Engineer: How does an antibody grip a helical surface where greasy side chains lie among charged and polar ones? Our target is the small, acid-soluble spore protein Tlp from Bacillales.

Target: MTKHNQPKPDDRSDNVEKLQDNIQNTIENMEEAEASMETASEEQKQAIQQKNERRRESIKGMREEASDEAHDH

Starting Fv: VH: QVQLRESGPGLVKPSQTLSLTCTVSGDLDPDDLYSWNWIRQRPGRGLEWIGYINFIGLTRYNPSLRSRIAISLETAKNQLSLRLSSVSAADTAIYYCARITIIFMGTGVIKEMEFWGQGTLVTVSS VL: DIQMTQSPSSLSASVGDRVTITCRASHNISPKLNWYQQKPGKAPKLLIYARSNLKSGVPSRFSGSGSRTDFTLTISSLQPEDFAAYYCQQTTGRQTTFGQGTRLEIK

Analyst: It must cover nonpolar patches while giving nearby charges suitable partners. All structures and outcomes here are computed, with each effect resting on a model's assessment of the interface rather than a measurement. Numbering is sequential along each chain. Binder residues carry VH or VL; the rest are the target's.

Engineer: What do tryptophan in place of VH Phe104 and glutamine in place of VH Gly106 do to affinity?

Analyst: Predicted affinity falls sharply. In the parent, our best design so far, VH Phe104 lies against Ile27, Met30, Arg56 and Ile59, and both positions hydrogen-bond to Arg56 through backbone. The variant has no reliable pose, so crowding is only a guess.

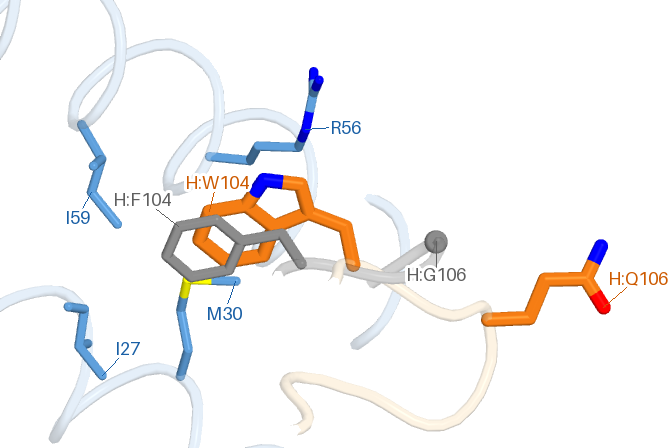
Tryptophan at VH 104 and glutamine at VH 106 near Ile27, Met30, Arg56 and Ile59, with old side chains gray, new ones orange and target residues blue. Throughout, dashed lines are the polar contacts of just the one model drawn; some don't hold up in repeat predictions, and the text doesn't count them.

Engineer: Does threonine in place of VH Leu58 undermine what the parent does well?

Analyst: Yes, predicted binding weakens. Leucine rests against Gln24. The shorter, more polar threonine may cover it less well, though the model cannot place this variant confidently.

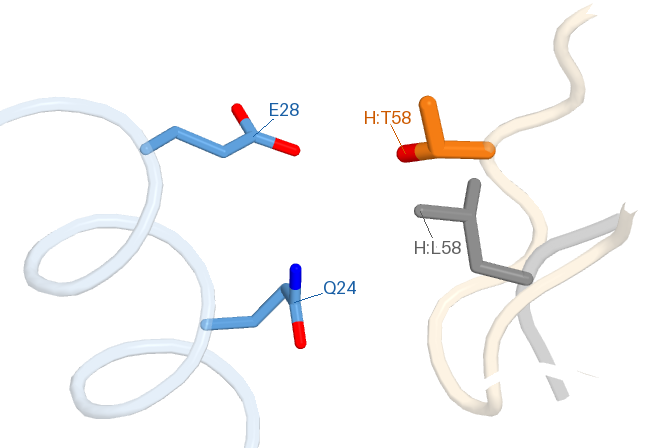
Threonine at VH 58, with Gln24 and Glu28.

Engineer: Do isoleucine in place of VH Thr107 and alanine in place of VH Gly108 impair binding?

Analyst: No, predicted binding is left intact. Isoleucine reaches Met37 but gives up Glu53 and a backbone hydrogen bond to Asn52. Alanine, like glycine, only grazes Glu34. The new nonpolar contact may offset the losses, which include VH Ile102 against Ile27.

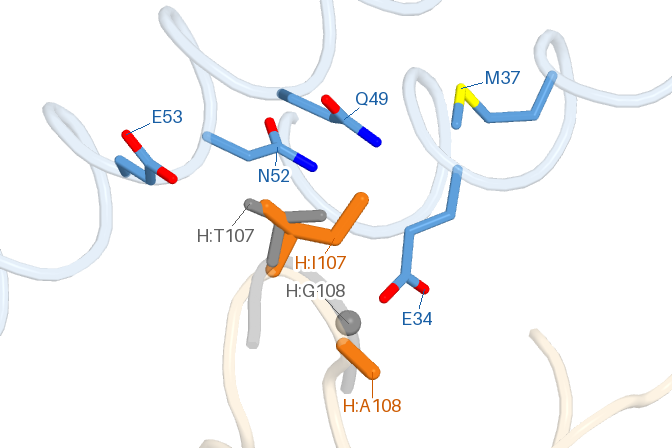
Isoleucine at VH 107 and alanine at VH 108, with Glu34, Met37, Gln49, Asn52 and Glu53.

Engineer: How does a variant with isoleucine in place of VH Phe104 and methionine in place of VH Val109 rank?

Analyst: Below the parent in predicted binding. Both original residues cover Ile27 and Met30. Hydrophobicity is retained, so shape may matter, but the pose is uncertain and neither mutation is tested alone.

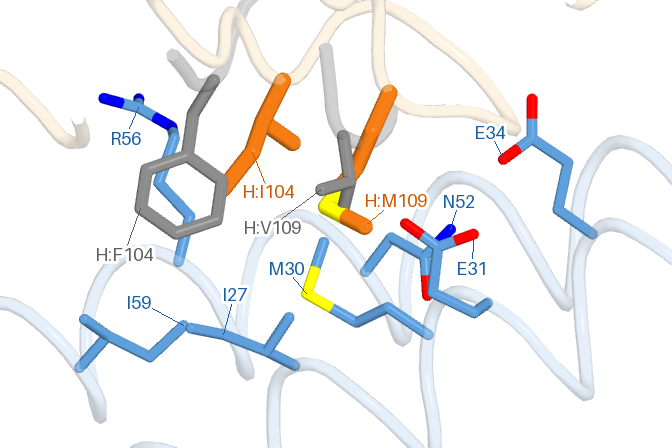
Isoleucine at VH 104 and methionine at VH 109, with Ile27, Met30, Glu31, Glu34, Arg56 and Ile59.

Engineer: Briefly, what of tyrosine in place of VH Asp32, aspartate in place of VH Phe104 and arginine in place of VL Lys32?

Analyst: They impair predicted binding. In the parent, VH Asp32 hardly meets Arg63, while VL Lys32 pairs with Glu34. No dependable pose emerges, though putting a charge on the phenylalanine's greasy patch is a plausible cost.

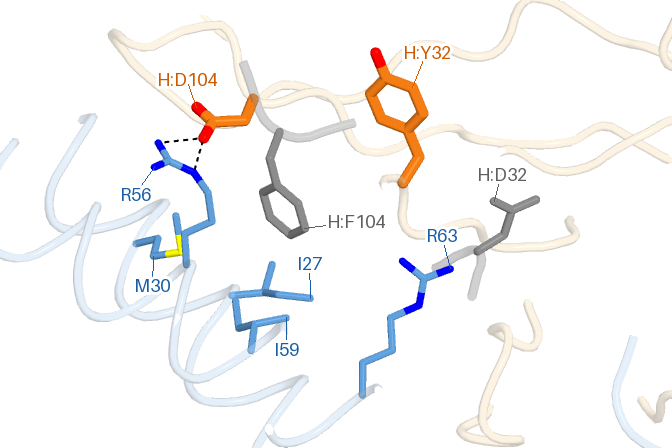
Tyrosine at VH 32 and aspartate at VH 104, with Ile27, Met30, Arg56, Ile59 and Arg63.

Engineer: Do glycine in place of VH Ile56 and leucine in place of VH Val109 reduce binding?

Analyst: No, predicted binding holds. Glycine gives up isoleucine's packing on Gln20 and Gln24. Leucine keeps Ile27 and Glu31 but loses Met30 and the backbone bond to Glu34. A new salt bridge from VL Lys32 to Glu31 may compensate. Neither mutation is carried forward.

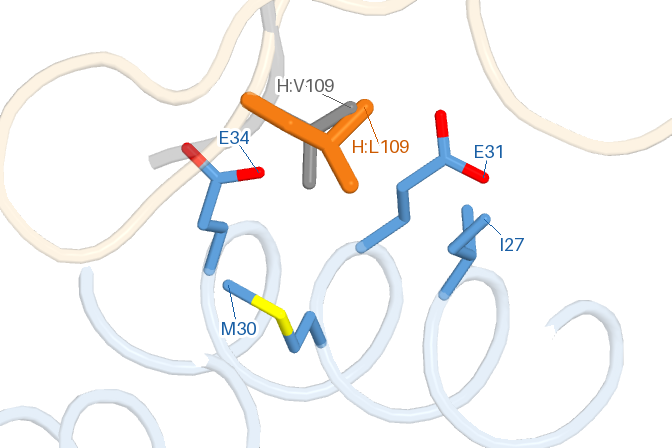
Leucine at VH 109, with Ile27, Met30, Glu31 and Glu34.

Engineer: Evaluate asparagine in place of VH Ile56 with leucine in place of VL Ser30.

Analyst: Predicted affinity rises greatly, making this the parent. Asparagine keeps the contacts with Gln20 and Gln24 and adds a hydrogen bond to Asp21, so an amide seems to suit this polar stretch. Leucine meets Glu34 where serine had no stable partner, and VH Phe55 gains Ile27. The two mutations share the credit.

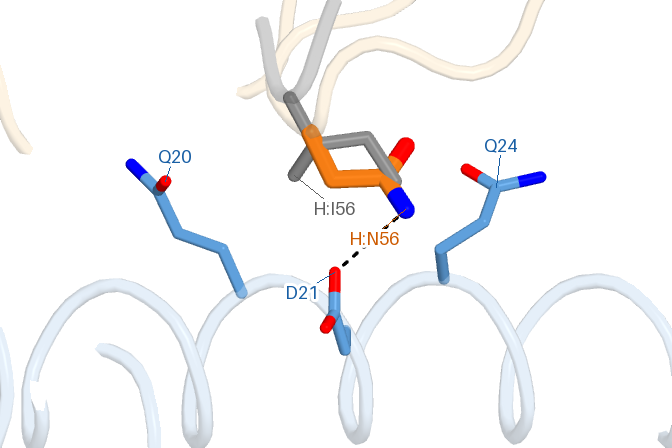
Asparagine at VH 56, with Gln20, Asp21 and Gln24.

Engineer: Do glutamate in place of VH Phe104 and asparagine in place of VL Leu30 undermine this parent?

Analyst: Yes, severely, by prediction. Glutamate forms a salt bridge with Arg63 but abandons Ile27 and Met30, and asparagine loses leucine's contact with Glu34. The ion pair apparently cannot repay the lost packing.

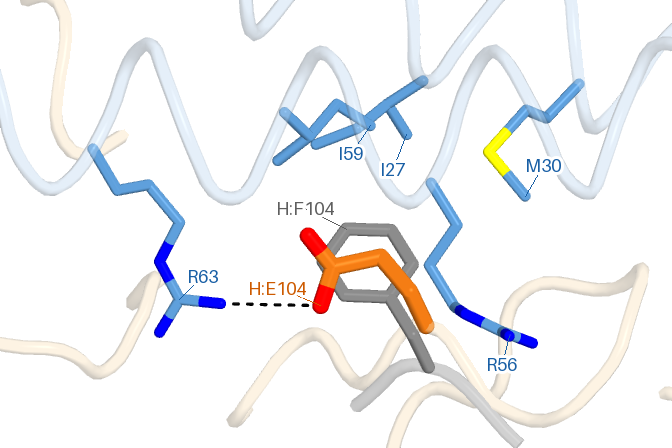
Glutamate at VH 104, with Ile27, Met30, Arg56, Ile59 and Arg63.

Engineer: Does tryptophan in place of VH Ile102 impair binding?

Analyst: Yes, predicted binding drops steeply. Both side chains touch Ile27, and VL Asn28 loses its packing on Glu38. The bulky ring may strain the fit, but those contacts hardly explain so large a loss.

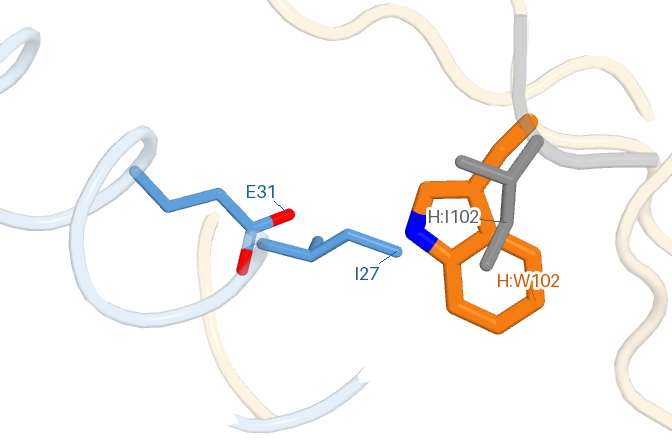
Tryptophan at VH 102, with Ile27 and Glu31.

Engineer: Where does arginine in place of VH Gly108 rank?

Analyst: Above the parent in predicted binding, so it is carried forward. Glycine merely brushes Met30 and Glu34, whereas arginine lies along Glu34 and forms a salt bridge with it. That seems to outweigh losing VL Leu30's contact there and hydrogen bonds to Arg56 and Glu38.

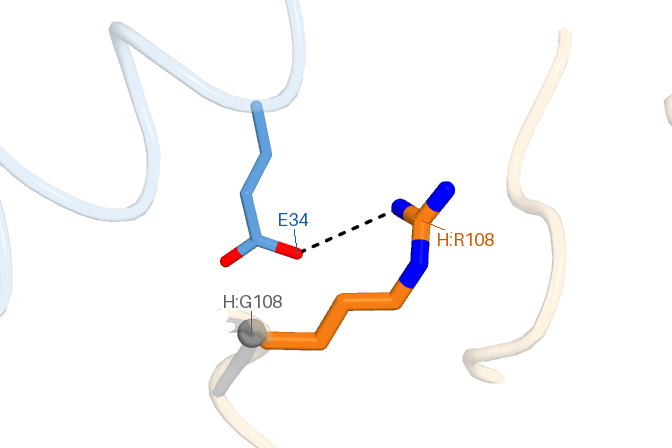
Arginine at VH 108, with Glu34.

Engineer: In short, what of glutamate in place of VH Asp31, serine in place of VH Asn54 and aspartate in place of VH Thr107?

Analyst: They improve predicted binding, and all three join the parent. The longer glutamate keeps the hydrogen bond to Ser67, packs against it too, and adds a backbone bond to Arg63. Serine loses the hydrogen bond to Gln24. Aspartate keeps Gln49 and the backbone bond to Asn52 but packs less widely. Only VH 31 gains contacts, yet this trial cannot isolate its contribution.

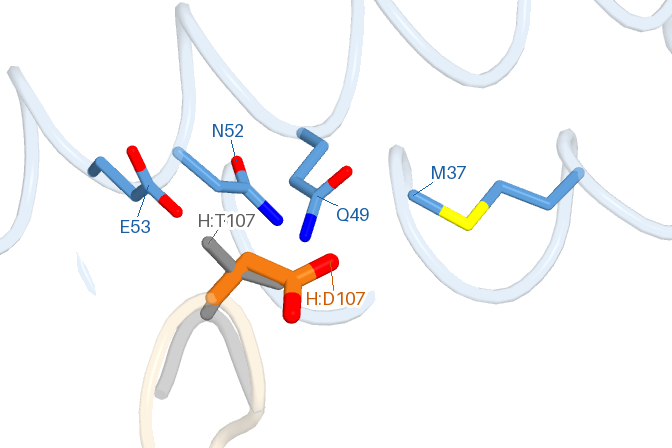
Aspartate at VH 107, with Met37, Gln49, Asn52 and Glu53.

Engineer: Is binding reduced by serine in place of both VH Glu31 and VH Asp107, plus asparagine in place of VL Pro31?

Analyst: No, it is predicted to hold, and the parent stays. VH Ser31 loses Ser67 but keeps the backbone bond to Arg63, while VH Ser107 gains packing and a backbone bond with Glu53. These may balance. Neither residue at VL 31 engages the target steadily.

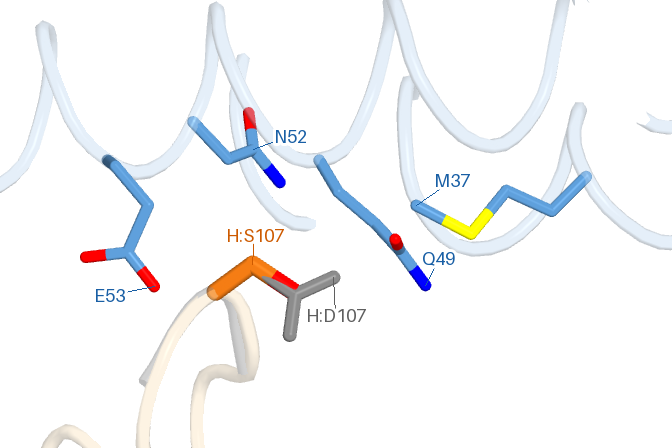
Serine at VH 107, with Met37, Gln49, Asn52 and Glu53.

Engineer: How do glycine in place of VH Arg108 and glutamate in place of VH Lys111 affect affinity?

Analyst: Predicted affinity decreases greatly. Salt bridges to Glu34 and Glu31 disappear, and the new glutamate sits beside Glu31, where repulsion is likely. VH Val109 also loses Ile27. The earlier arginine trial suggests that reverting VH 108 explains part of the drop.

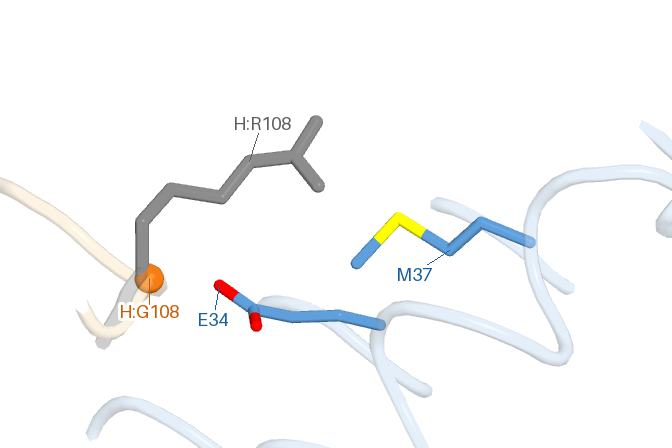
Glycine at VH 108, with Glu34 and Met37.

Engineer: Do glycine in place of VH Glu31 and serine in place of VL Gly93 undermine the parent?

Analyst: No, the variant keeps pace in the predictions, without replacing it. Glycine retains the backbone bond to Arg63, and VH Asp29 takes over hydrogen bonding to Ser67, perhaps making the glutamate dispensable. VL 93 only skims the target's Glu31 either way.

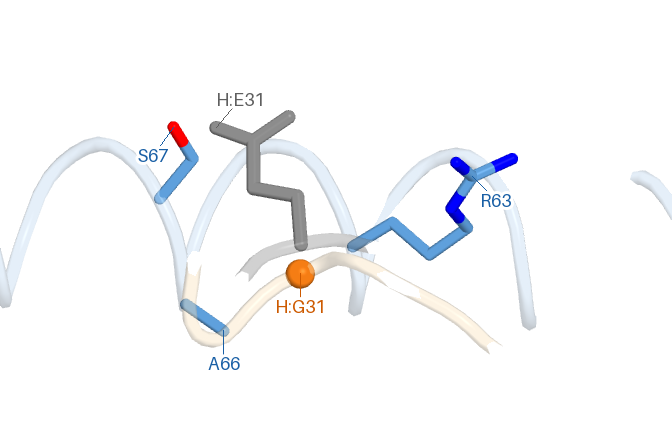
Glycine at VH 31, with Arg63, Ala66 and Ser67.

Engineer: Is binding impaired by threonine in place of VH Asp107, arginine in place of VH Lys111 and asparagine in place of VL Lys32?

Analyst: Yes, predicted binding is impaired. Threonine hydrogen-bonds to Gln49 and packs against Asn52 and Glu53, and arginine preserves the salt bridge to Glu31. Asparagine, however, forfeits the bridge to Glu34, which also loses VH Arg108's packing and VH Val109's backbone bond. A looser hold on Glu34 is the likeliest cause.

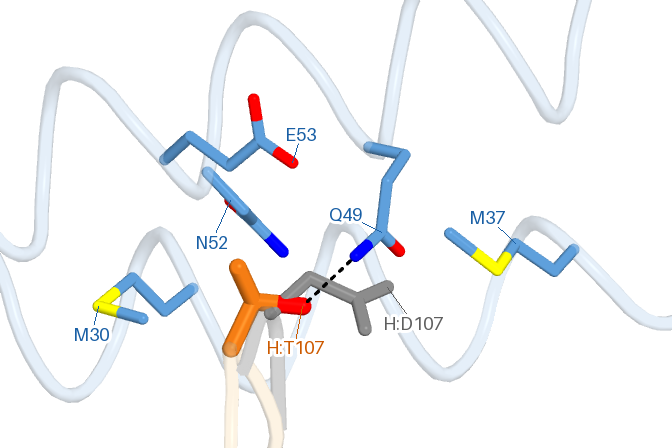
Threonine at VH 107, with Met30, Met37, Gln49, Asn52 and Glu53.

Engineer: Which design comes out best overall?

Analyst: The one combining VH Glu31, VH Ser54, VH Asn56, VH Asp107, VH Arg108 and VL Leu30. It is predicted to bind far better than the start, with a confidently modelled interface.

Final Fv: VH: QVQLRESGPGLVKPSQTLSLTCTVSGDLDPEDLYSWNWIRQRPGRGLEWIGYISFNGLTRYNPSLRSRIAISLETAKNQLSLRLSSVSAADTAIYYCARITIIFMGDRVIKEMEFWGQGTLVTVSS VL: DIQMTQSPSSLSASVGDRVTITCRASHNILPKLNWYQQKPGKAPKLLIYARSNLKSGVPSRFSGSGSRTDFTLTISSLQPEDFAAYYCQQTTGRQTTFGQGTRLEIK

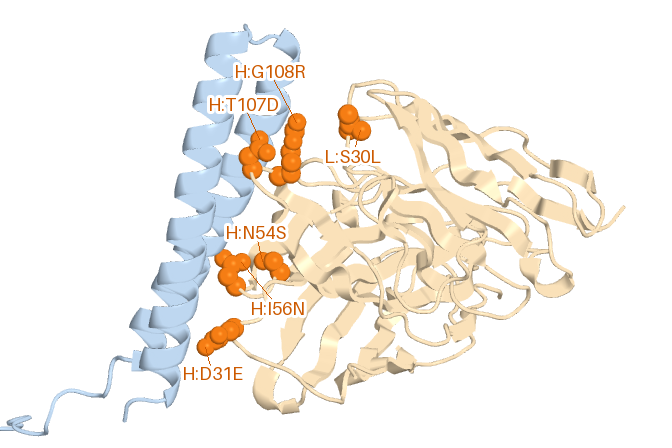
The final complex, with the target pale blue, the binder pale orange and side chains that differ from the start as orange spheres.

Engineer: What does this target want from a binder?

Analyst: The predictions favor well-fitted hydrophobic side chains over Ile27, Met30 and Ile59, supplied by VH Ile102, VH Phe104 and VH Val109. Every variant replacing that phenylalanine fares worse, although each carries other mutations too.

Along the acidic face they favor positive charge: VH Arg108 and VL Lys32 at Glu34, and VH Lys111 at Glu31. The untested VH Arg60 and VL Arg68 pair with Glu28 and Glu38. The polar stretch around Asp21 and Gln24 appears to suit VH Asn56, with VH Leu58 alongside. VH 31 and VH 107, which often bond through backbone, accept varied side chains.

The predictions argue against tryptophan at VH 102, threonine at VH 58, acids on the hydrophobic patch, and removing or reversing the positive charges facing Glu31 and Glu34.